The binder covers a largely hydrophobic surface of CDSB, a Mycoplasmopsis protein. A target helix forms one side of this surface, and the N-terminal segment, several short strands and their loops make up the rest. The binder is a 94-residue minibinder that faces it with its second and third helices. Structures and changes in binding all come from a prediction model, and nothing here is measured in the lab.

Target sequence: MDSLALKVLEWKSEFWEKNNQKLSKFTVPVAIDKDEIYFVNGLLEWKNEYENTGKHFLIDLAKAIDKNGKDVTIKEGIVGIDTSALYKMNLKEFIDKLSDSNWDDRPYLGLADSIKLADYVTKLVNDESSKLIVLKKKNDTCKINMQENE

Starting binder: DKKEKLKEMKEQLKKVKKNAKKLSKKKNPKFDSDADILESLMKVLELFILANPFSDFSKEDKKELKELIDEVIKHFKKALKKFEEEEEDEDDED

The predicted pose of the binder on its target:
Amino acid sequence: MDSLALKVLEWKSEFWEKNNQKLSKFTVPVAIDKDEIYFVNGLLEWKNEYENTGKHFLIDLAKAIDKNGKDVTIKEGIVGIDTSALYKMNLKEFIDKLSDSNWDDRPYLGLADSIKLADYVTKLVNDESSKLIVLKKKNDTCKINMQENE
Amino acid sequence: DKKEKLKEMKEQLKKVKKNAKKLSKKKNPKFDSDADILESLMKVLELFILANPFSDFSKEDKKELKELIDEVIKHFKKALKKFEEEEEDEDDED
């Protein structure tokens, strides 16, 4: 397993804090196309309002999978996945903003949660009200503009 | 080029579908080689994002790809459901 997709990843704190209106501390990539990566936010806490959205789900922390396909427990503070928006970013910039230079040691979502993510992303991209949020590098500041894109 | 890309995507989906179908048909499903299953699922996600509403494919091609992707997901869900039932319910039918 050599892909970033389905990994539970963490941003550098300075990056997600500057962008915390849209970004969570945790991110899970769902697709990679050459120079671009698509991802969703991880949830830091569960809120009652999530139960009725059909776009949020809790994950089983004990059923994550390491790079060898073996069960591992996620010990980070993620509790769930938020598929209410899909994000897109340049792949090199995405990797540069990750907290670990060696992201390869981060776990994948467990198989059941990965299947849930696939199902929820399918619903997200077919929903006419869904949003693709493109993160672009700004000059001089490395701050990314948040804008909707079709 | 679009036709070649579409053909390539359909071929990949058919491979993933074959694997998901094999998994769903196992009498005693196990996920001992989760790496291969996760890799197949990652390909489904990638193809869905690239092929569906954010792509330049025709409406008919998008519908065809969506149907293939949905079918693959259903096979994975079926396999997972069987796996969970066998782990938790020891008093199955025969």
């Amino acid at each position: 397993m050599d892909s970033l997709a389905l990994k539970v990843l963490e941003w550098k704190s300075e990056f997600w804090e500057k962008n915390n209106q849209k970004l969570s501390k945790f991110t899970v990539p769902v697709a990679i196309d050459k120079d671009e990566i698509y991802f969703v936010n991880g949830l830091l806490e569960w809120k009652n309002e999530y139960e009725n959205t059909g776009k949020h789900f809790l994950i089983d922390l004990a059923k994550a999978i390491d790079k060898n396909g073996k069960d591992v427990t996620i010990k980070e503070g993620i509790v769930g996945i938020d598929t209410s928006a899909l994000y897109k970013m340049n792949l090199k910039e995405f990797i540069d903003k990750l907290s670990d230079s060696n992201w390869d040691d981060r776990p994948y979502l467990g198989l059941a949660d990965s299947i849930k993510l696939a199902d929820y992303v399918t619903k997200l991209v077919n929903d006419e009200s869904s949003k693709l949020i493109v993160l672009k590098k700004k000059n001089d500041t490395c701050k990314i503009n948040m804008q909707e894109n079709e | 080029d679009k036709k070649e890309k579409l053909k390539e995507m359909k071929e990949q989906l058919k491979k993933v579908k074959k694997n998901a179908k094999k998994l769903s048909k196992k009498k005693n499903p196990k996920f001992d080689s989760d790496a291969d299953i996760l890799e197949s699922l990652m390909k489904v996600l990638e193809l869905f994002i690239l092929a569906n509403p954010f792509s330049d494919f025709s409406k008919e091609d998008k519908k065809e790809l969506k149907e293939l992707i949905d079918e693959v997901i259903k096979h994975f869900k079926k396999a997972l459901k069987k796996f969970e039932e066998e782990e938790e319910d020891e008093d199955d039918e025969d």

Mutations are always in the binder. Each mutant is built on, and compared with, the current lead, which at first is the starting binder.

Phe31Ser + Phe48Leu + Pro53Arg changes both ends of helix 2. Phe31 rests on target Leu111, Phe48 on target Thr122 and Val125, and Pro53 on Val125. Predicted binding is enhanced, and this mutant becomes the current lead. Ser31 has no consistent partner, Leu48 keeps both contacts and adds target Val121, and Arg53 forms a salt bridge with target Asp33. The new ion pair and a closer fit at 48 are both plausible causes, but neither is tested alone.

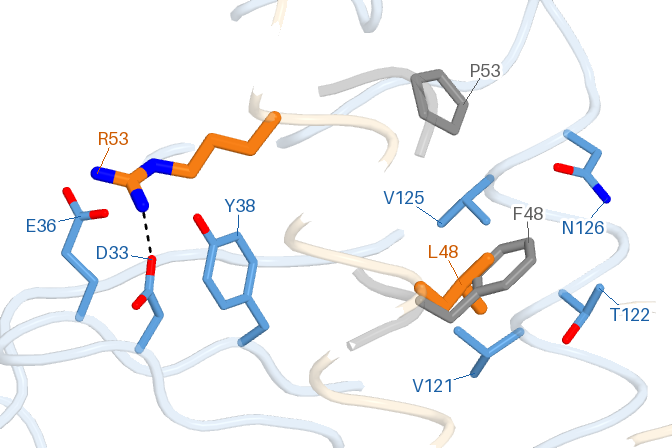
Phe48Leu and Pro53Arg near target Asp33, Val121, Thr122 and Val125, with old side chains gray, new ones orange and target residues blue. Each close-up shows one of several predicted models, with close polar atoms joined by dashes; the text counts only contacts that most of the models share.

Ile37His + Leu38Asn + Leu48Asp replaces three aliphatic residues of helix 2. Ile37 touches target Leu111, Leu38 touches target Met1, Leu6 and Tyr108, and Leu48 lies on target Val121, Thr122 and Val125. Our model suggests that the combination severely hinders recognition, so it is dropped. The binder shifts, and His37 and Asp48 only graze the target. Asn38 keeps Leu6 and hydrogen-bonds to the backbone of target Leu109, which probably cannot repay the lost hydrophobic burial.

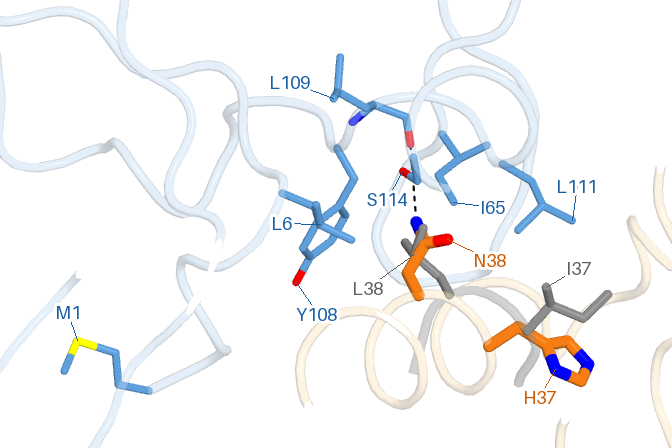
Leu38Asn and Ile37His near target Leu6, Tyr108, Leu109 and Leu111.

Asp34Phe + Ile49Tyr + Asn52Leu also lies in helix 2. Asp34 sits against target Leu111 and near the like-charged target Asp71, Ile49 touches target Ala31 and Tyr38, and Asn52 touches target Val125. Given these mutations, predicted binding drops sharply, and the lead stands. The model cannot place the mutant reliably, so there are no new contacts to read. One possibility is that the aromatic rings are too bulky for their sites.

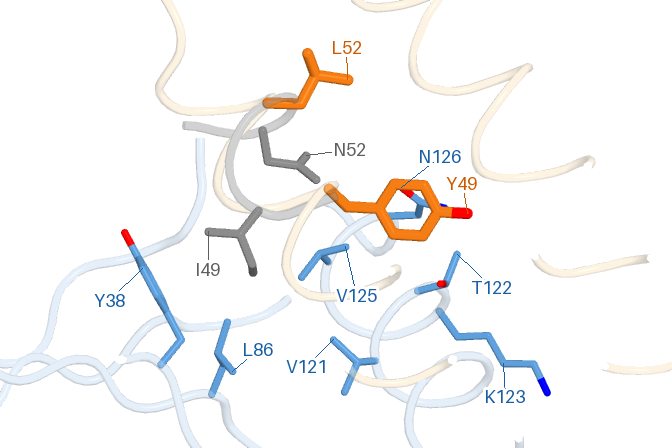
Ile49Tyr and Asn52Leu, overlaid on the lead's pose, near target Tyr38, Leu86 and Val125.

Asp34Leu + Leu48His + Leu50Tyr + Leu80Val alters Asp34 and Leu48 again. It also replaces Leu50, which brushes target Asp33, and helix 3's Leu80, which lies on target Ala112 and Ile115. Carrying these, the binder is predicted to be badly impaired relative to the lead, and none is kept. No dependable pose emerges. Histidine is more polar than leucine and valine is shorter, so either could weaken the packing along the target helix.

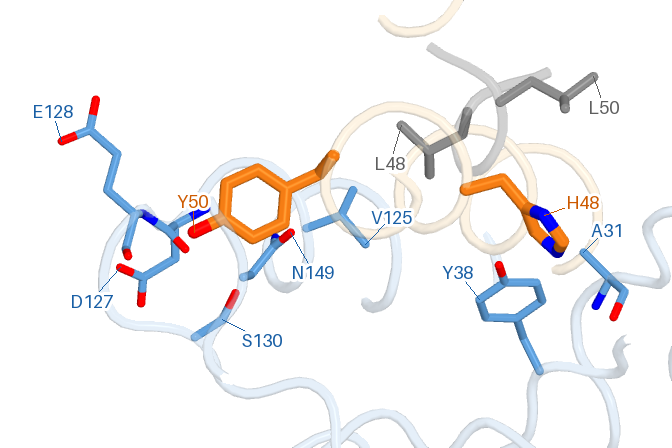
Leu48His and Leu50Tyr, overlaid on the lead's pose, near target Ala31, Tyr38 and Val125.

Leu38Met + Leu41Gln + Glu87Ala changes Leu38, with its Met1, Leu6 and Tyr108 contacts, and Leu41, which meets target Ser114 and Ile115. Glu87 has no regular partner. Predicted binding is greatly diminished, and the mutant is discarded. Its placement is uncertain. Gln41 is a reasonable suspect, since it brings a polar amide into the middle of the hydrophobic face.

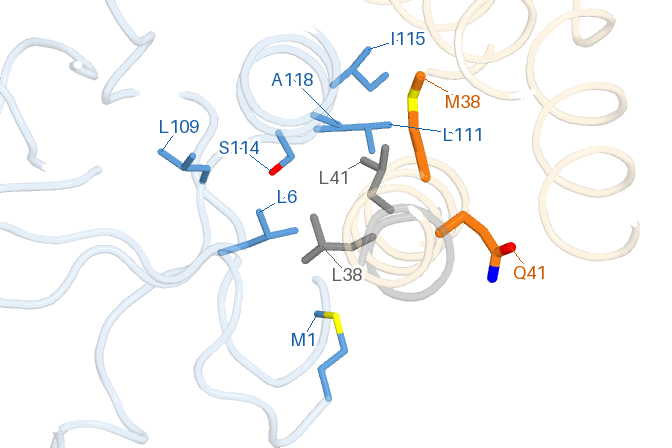
Leu38Met and Leu41Gln, overlaid on the lead's pose, near target Leu6, Ser114 and Ile115.

In Ile37Arg + Glu39Asp + Ile49Val, the outgoing residues touch target Leu111 (Ile37), Met1 (Glu39), and Ala31 and Tyr38 (Ile49). The model suggests that this set strongly hinders recognition, and the lead is retained. Again the binder finds no convincing position. A charge beside Leu111 and shorter side chains at the other two sites could each contribute.

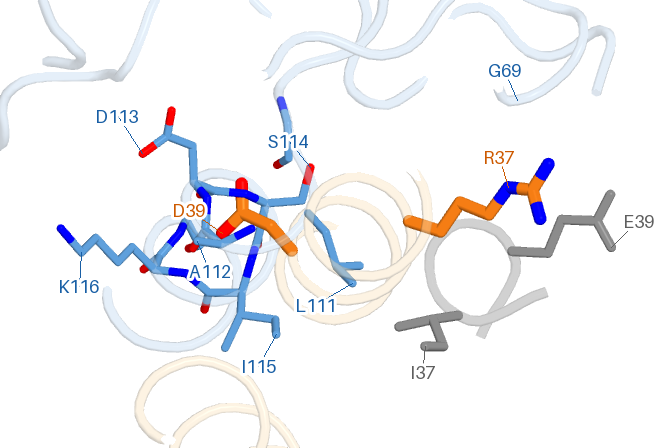
Ile37Arg and Glu39Asp, overlaid on the lead's pose, near target Gly69, Leu111 and Ser114.

Leu41Ile swaps one isomer for another against target Ser114 and Ile115. Computed binding rises, and this becomes the current lead. Ile41 keeps both contacts and reaches target Leu6, while binder Lys66 loses touch with target Asn126. Branching closer to the backbone seems to fit this site better while keeping it nonpolar.

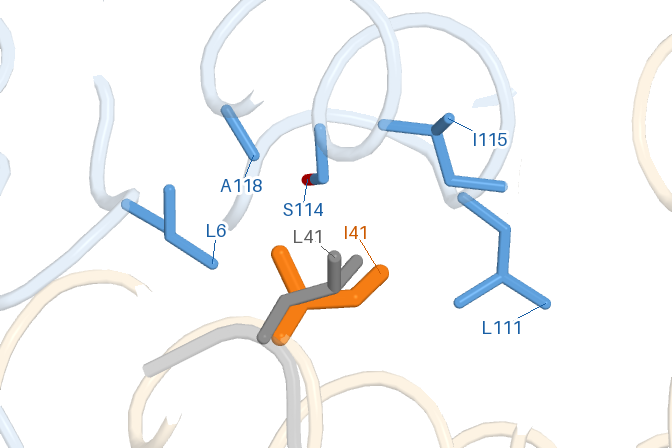
Leu41Ile near target Leu6, Ser114 and Ile115.

Ile73Met changes a helix 3 residue lying on target Ala118 and Asp119. With it, the binder is essentially unchanged in predicted binding, so Ile73 stays. Methionine has the same partners, and elsewhere binder Leu45 gains target Leu6 and binder Phe83 gains target Leu111. The site appears to accept either hydrophobic shape.

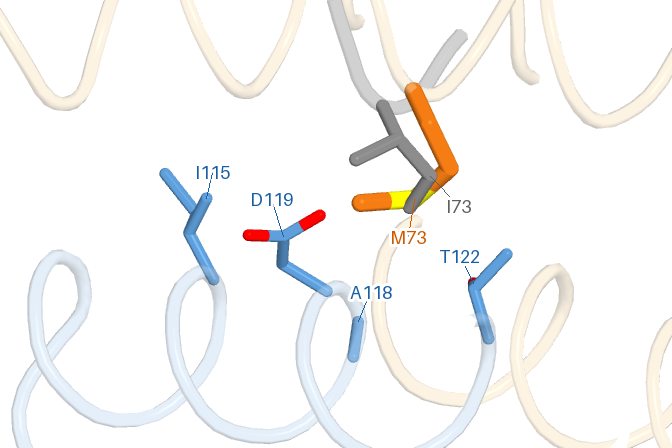
Ile73Met near target Ala118 and Asp119.

Phe76Met replaces the helix 3 ring that covers target Ile115. Predicted binding is diminished, and Phe76 is kept. Met76 still touches Ile115, binder Leu80 loses target Lys116, and binder Lys66 regains Asn126. A flexible chain may cover Ile115, or brace the binder's helices, less well than a broad, rigid ring.

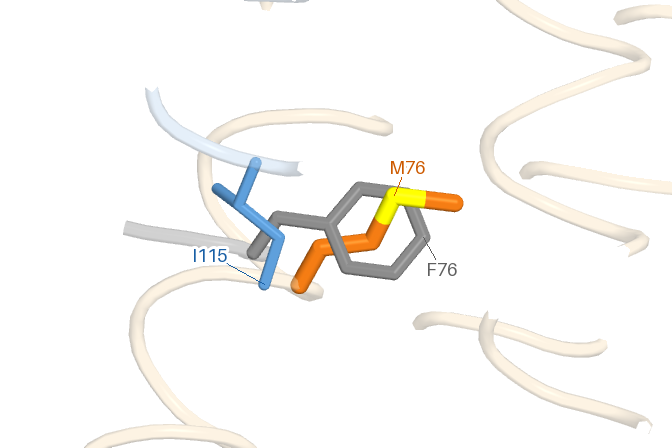
Phe76Met beside target Ile115.

Ile41Gln + Phe54Gln + Ser55Gln changes Ile41, which touches target Leu6, Ser114 and Ile115, and two loop residues without stable target contacts. Our model suggests that recognition suffers heavily, and the mutant is set aside. It yields no trustworthy complex. Both mutants containing Gln41 fare this way, which points to a need for a nonpolar residue there, although each carries other mutations too.

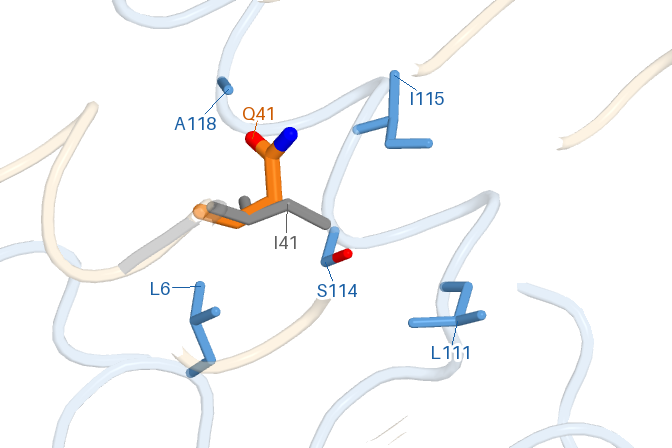
Ile41Gln near target Leu6, Leu111, Ser114 and Ile115.

Ala35Val enlarges a helix 2 residue that makes no lasting contact in the current lead. Modelled binding stays level, and the mutation is not adopted here. Val35 reaches target Met1, and binder Asp34 is no longer close to target Asp71, but these peripheral changes seem to count for little.

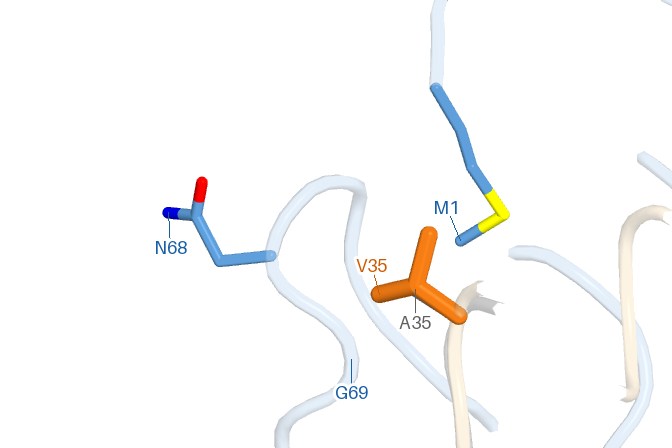
Ala35Val near target Met1, Asn68 and Gly69.

Leu38Trp puts a large ring where leucine touches target Leu6, Tyr108 and Leu111. Carrying it, the binder is predicted to bind about as well as the lead, which keeps Leu38. Trp38 retains Leu6 and Leu111 and trades Tyr108 for target Ile65, Leu109 and Gly110. Binder Arg53 gains a hydrogen bond to target Tyr38 but nears the like-charged target Lys88, and binder Asp34 and Glu39 lose contacts. There is apparently room for bulk, with gains and losses cancelling.

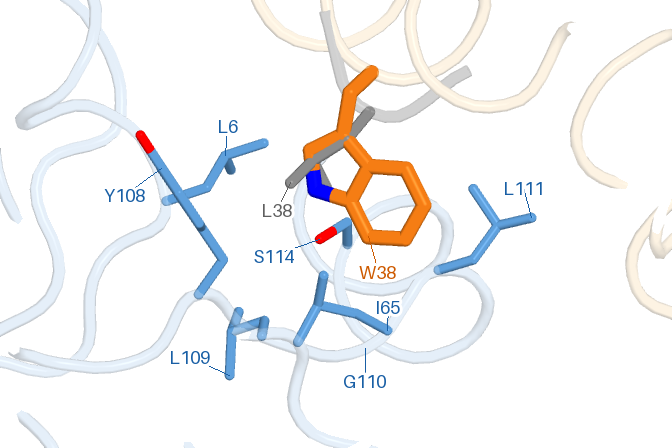
Leu38Trp near target Leu6, Ile65, Tyr108, Leu109 and Leu111.

Asn52Lys lengthens a residue near the end of helix 2 that only skims target Val125. Predicted binding is enhanced, making this the current lead. Lys52 lies against target Val125 and Asn126 and hydrogen-bonds to the latter. Lysine probably suits this rim because its carbon chain can cover the valine while its amine reaches polar groups.

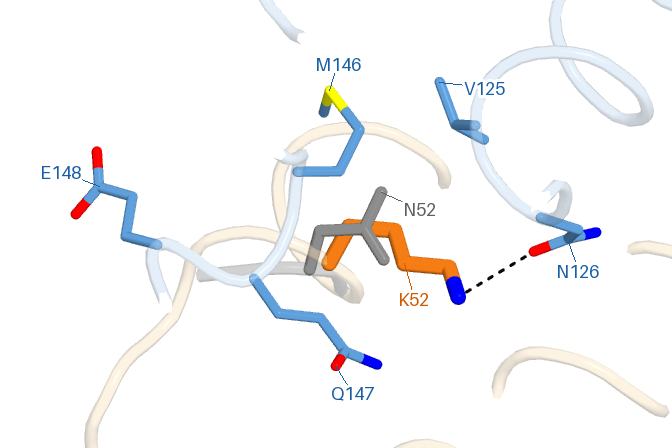
Asn52Lys near target Val125 and Asn126.

Ser55Lys changes a loop residue that stands clear of the target. The model suggests little effect on recognition, and Ser55 remains. Lys55 finds no partner either. The hydrogen bond from binder Lys52 to target Asn126 disappears, so that particular bond may matter little.

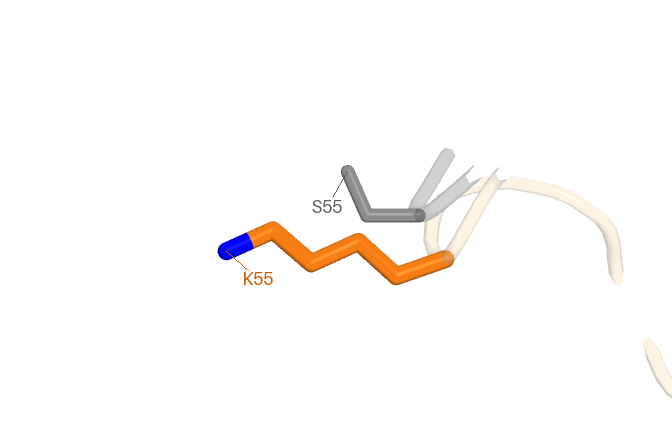
Ser55Lys, with no target residue close enough to draw.

Asp34Asn + Ala35Val + Ile37Leu + Ile69Val spans both helices. Asp34 is near target Asp71 and, like Ile37, touches target Leu111. Ala35 now touches target Met1, and Ile69 just reaches target Thr122. Given all four, predicted binding rises, and the mutant becomes the current lead. Asn34 sheds the negative charge and hydrogen-bonds to the backbone of target Gly69. Val35 adds target Asn68, Leu37 keeps Leu111, and Val69 settles against Thr122, while binder Lys52 lets go of Asn126. Asn34 offers an appealing explanation, and Val35 alone made no difference earlier, but the credit cannot be assigned.

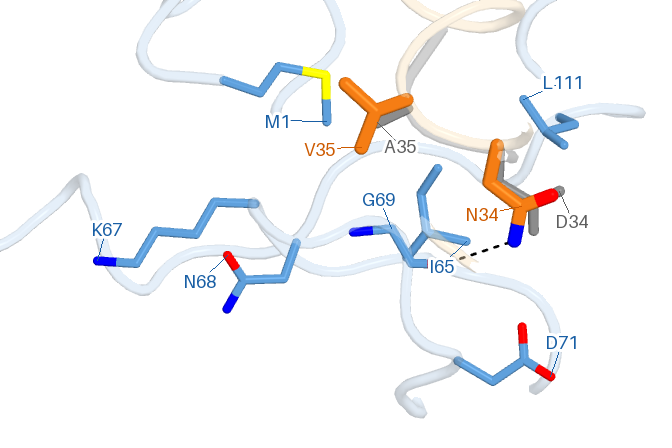
Asp34Asn and Ala35Val near target Met1, Asn68, Gly69 and Asp71.

Glu46Asp + Asp70Asn + Glu86Lys alters three acidic residues. Glu46 grazes target Ala31 and Ile32, Asp70 sits near the like-charged target Asp119, and Glu86 has no fixed partner. With these, the binder is about unchanged in predicted binding, and they are not carried forward. Asp46 hydrogen-bonds to the backbone of Ile32, Asn70 lightly touches target Thr122, and Lys86 stays free. A new bond and one less repulsion bring no net gain, perhaps because these sites are exposed to water.

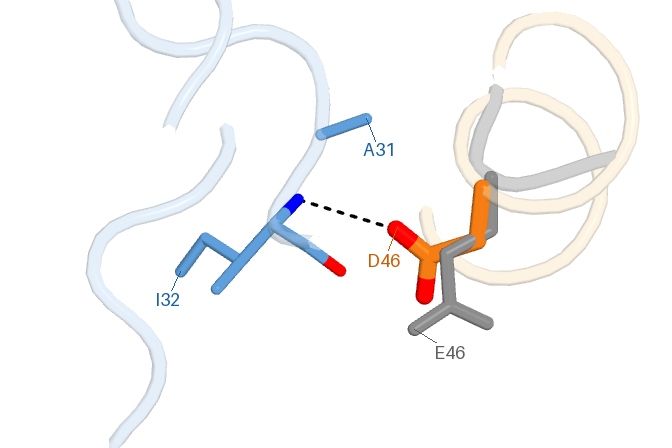
Glu46Asp near target Ala31 and Ile32.

Glu46Asp alone shortens the side chain that grazes target Ala31 and Ile32. Predicted binding is preserved, and the lead keeps Glu46. Asp46 makes the same faint contacts, this time without the hydrogen bond, which suggests that the bond is marginal.

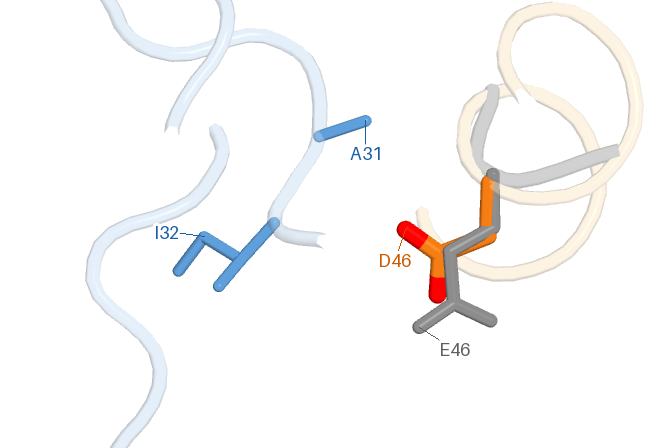
Glu46Asp as a single mutation, beside target Ala31 and Ile32.

Leu65Pro changes a helix 3 residue with no persistent target contact. Our model suggests that it hinders recognition, so Leu65 stays. Pro65 does not engage the target either, but binder Lys66 loses target Thr122 and binder Asp70 moves away from target Asp119. Proline lacks the backbone NH that a helix needs, so it probably distorts the segment carrying these residues.

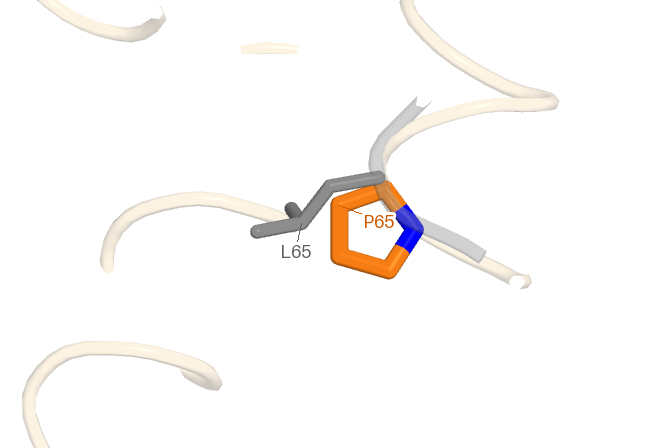
Leu65Pro, with no target residue near enough to show.

The best design carries Phe31Ser + Asp34Asn + Ala35Val + Ile37Leu + Leu41Ile + Phe48Leu + Asn52Lys + Pro53Arg + Ile69Val. It is predicted to bind far better than the starting binder, and its interface is modelled with confidence.

Final binder: DKKEKLKEMKEQLKKVKKNAKKLSKKKNPKSDSNVDLLESIMKVLELLILAKRFSDFSKEDKKELKELVDEVIKHFKKALKKFEEEEEDEDDED

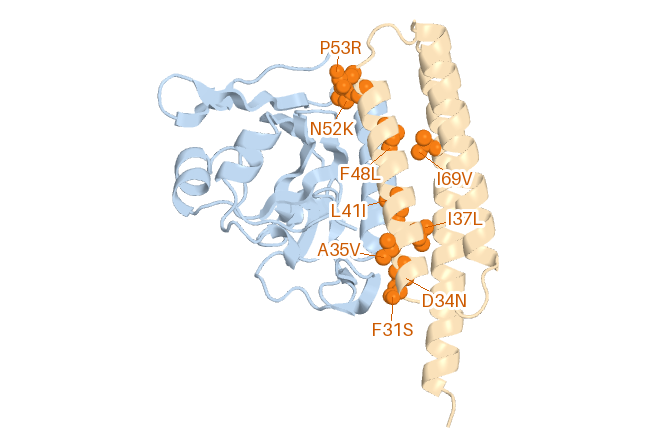
The final complex, with the target pale blue, the binder pale orange and side chains that differ from the start as orange spheres.

Against this target, the predictions favor an unbroken hydrophobic stripe on binder helix 2. Leu37, Leu38 and Met42 cover the area around target Met1, Leu6, Tyr108 and Leu111. Ile41, Leu45 and Leu48 follow the target helix from Ser114 to Val125, and Ile49 meets target Val30, Ala31, Tyr38 and Leu86. Helix 3 adds Val69, Ile73, Phe76 and Leu80 along the same target helix. Isoleucine is preferred to leucine at binder position 41 and phenylalanine to methionine at 76, whereas Trp38 and Met73 are tolerated without gain.

At the rim, the predictions favor polar side chains with a partner in reach. Lys52 helps on its own, and in the final model it lies on target Val125 and hydrogen-bonds to target Ser130. Arg53 pairs with target Asp33, and Ser31 and Asn34 bond to the backbone of target Asn68 and Gly69, though these three arrive only in combinations. Binder Lys59 and Lys77 add salt bridges to target Glu128 and Asp119.

The model disfavors proline within helix 3, as well as every combination tried that puts a polar or charged residue at binder position 37, 38, 41 or 48. Extra contacts or removed repulsions at the edge do not by themselves guarantee better predicted binding.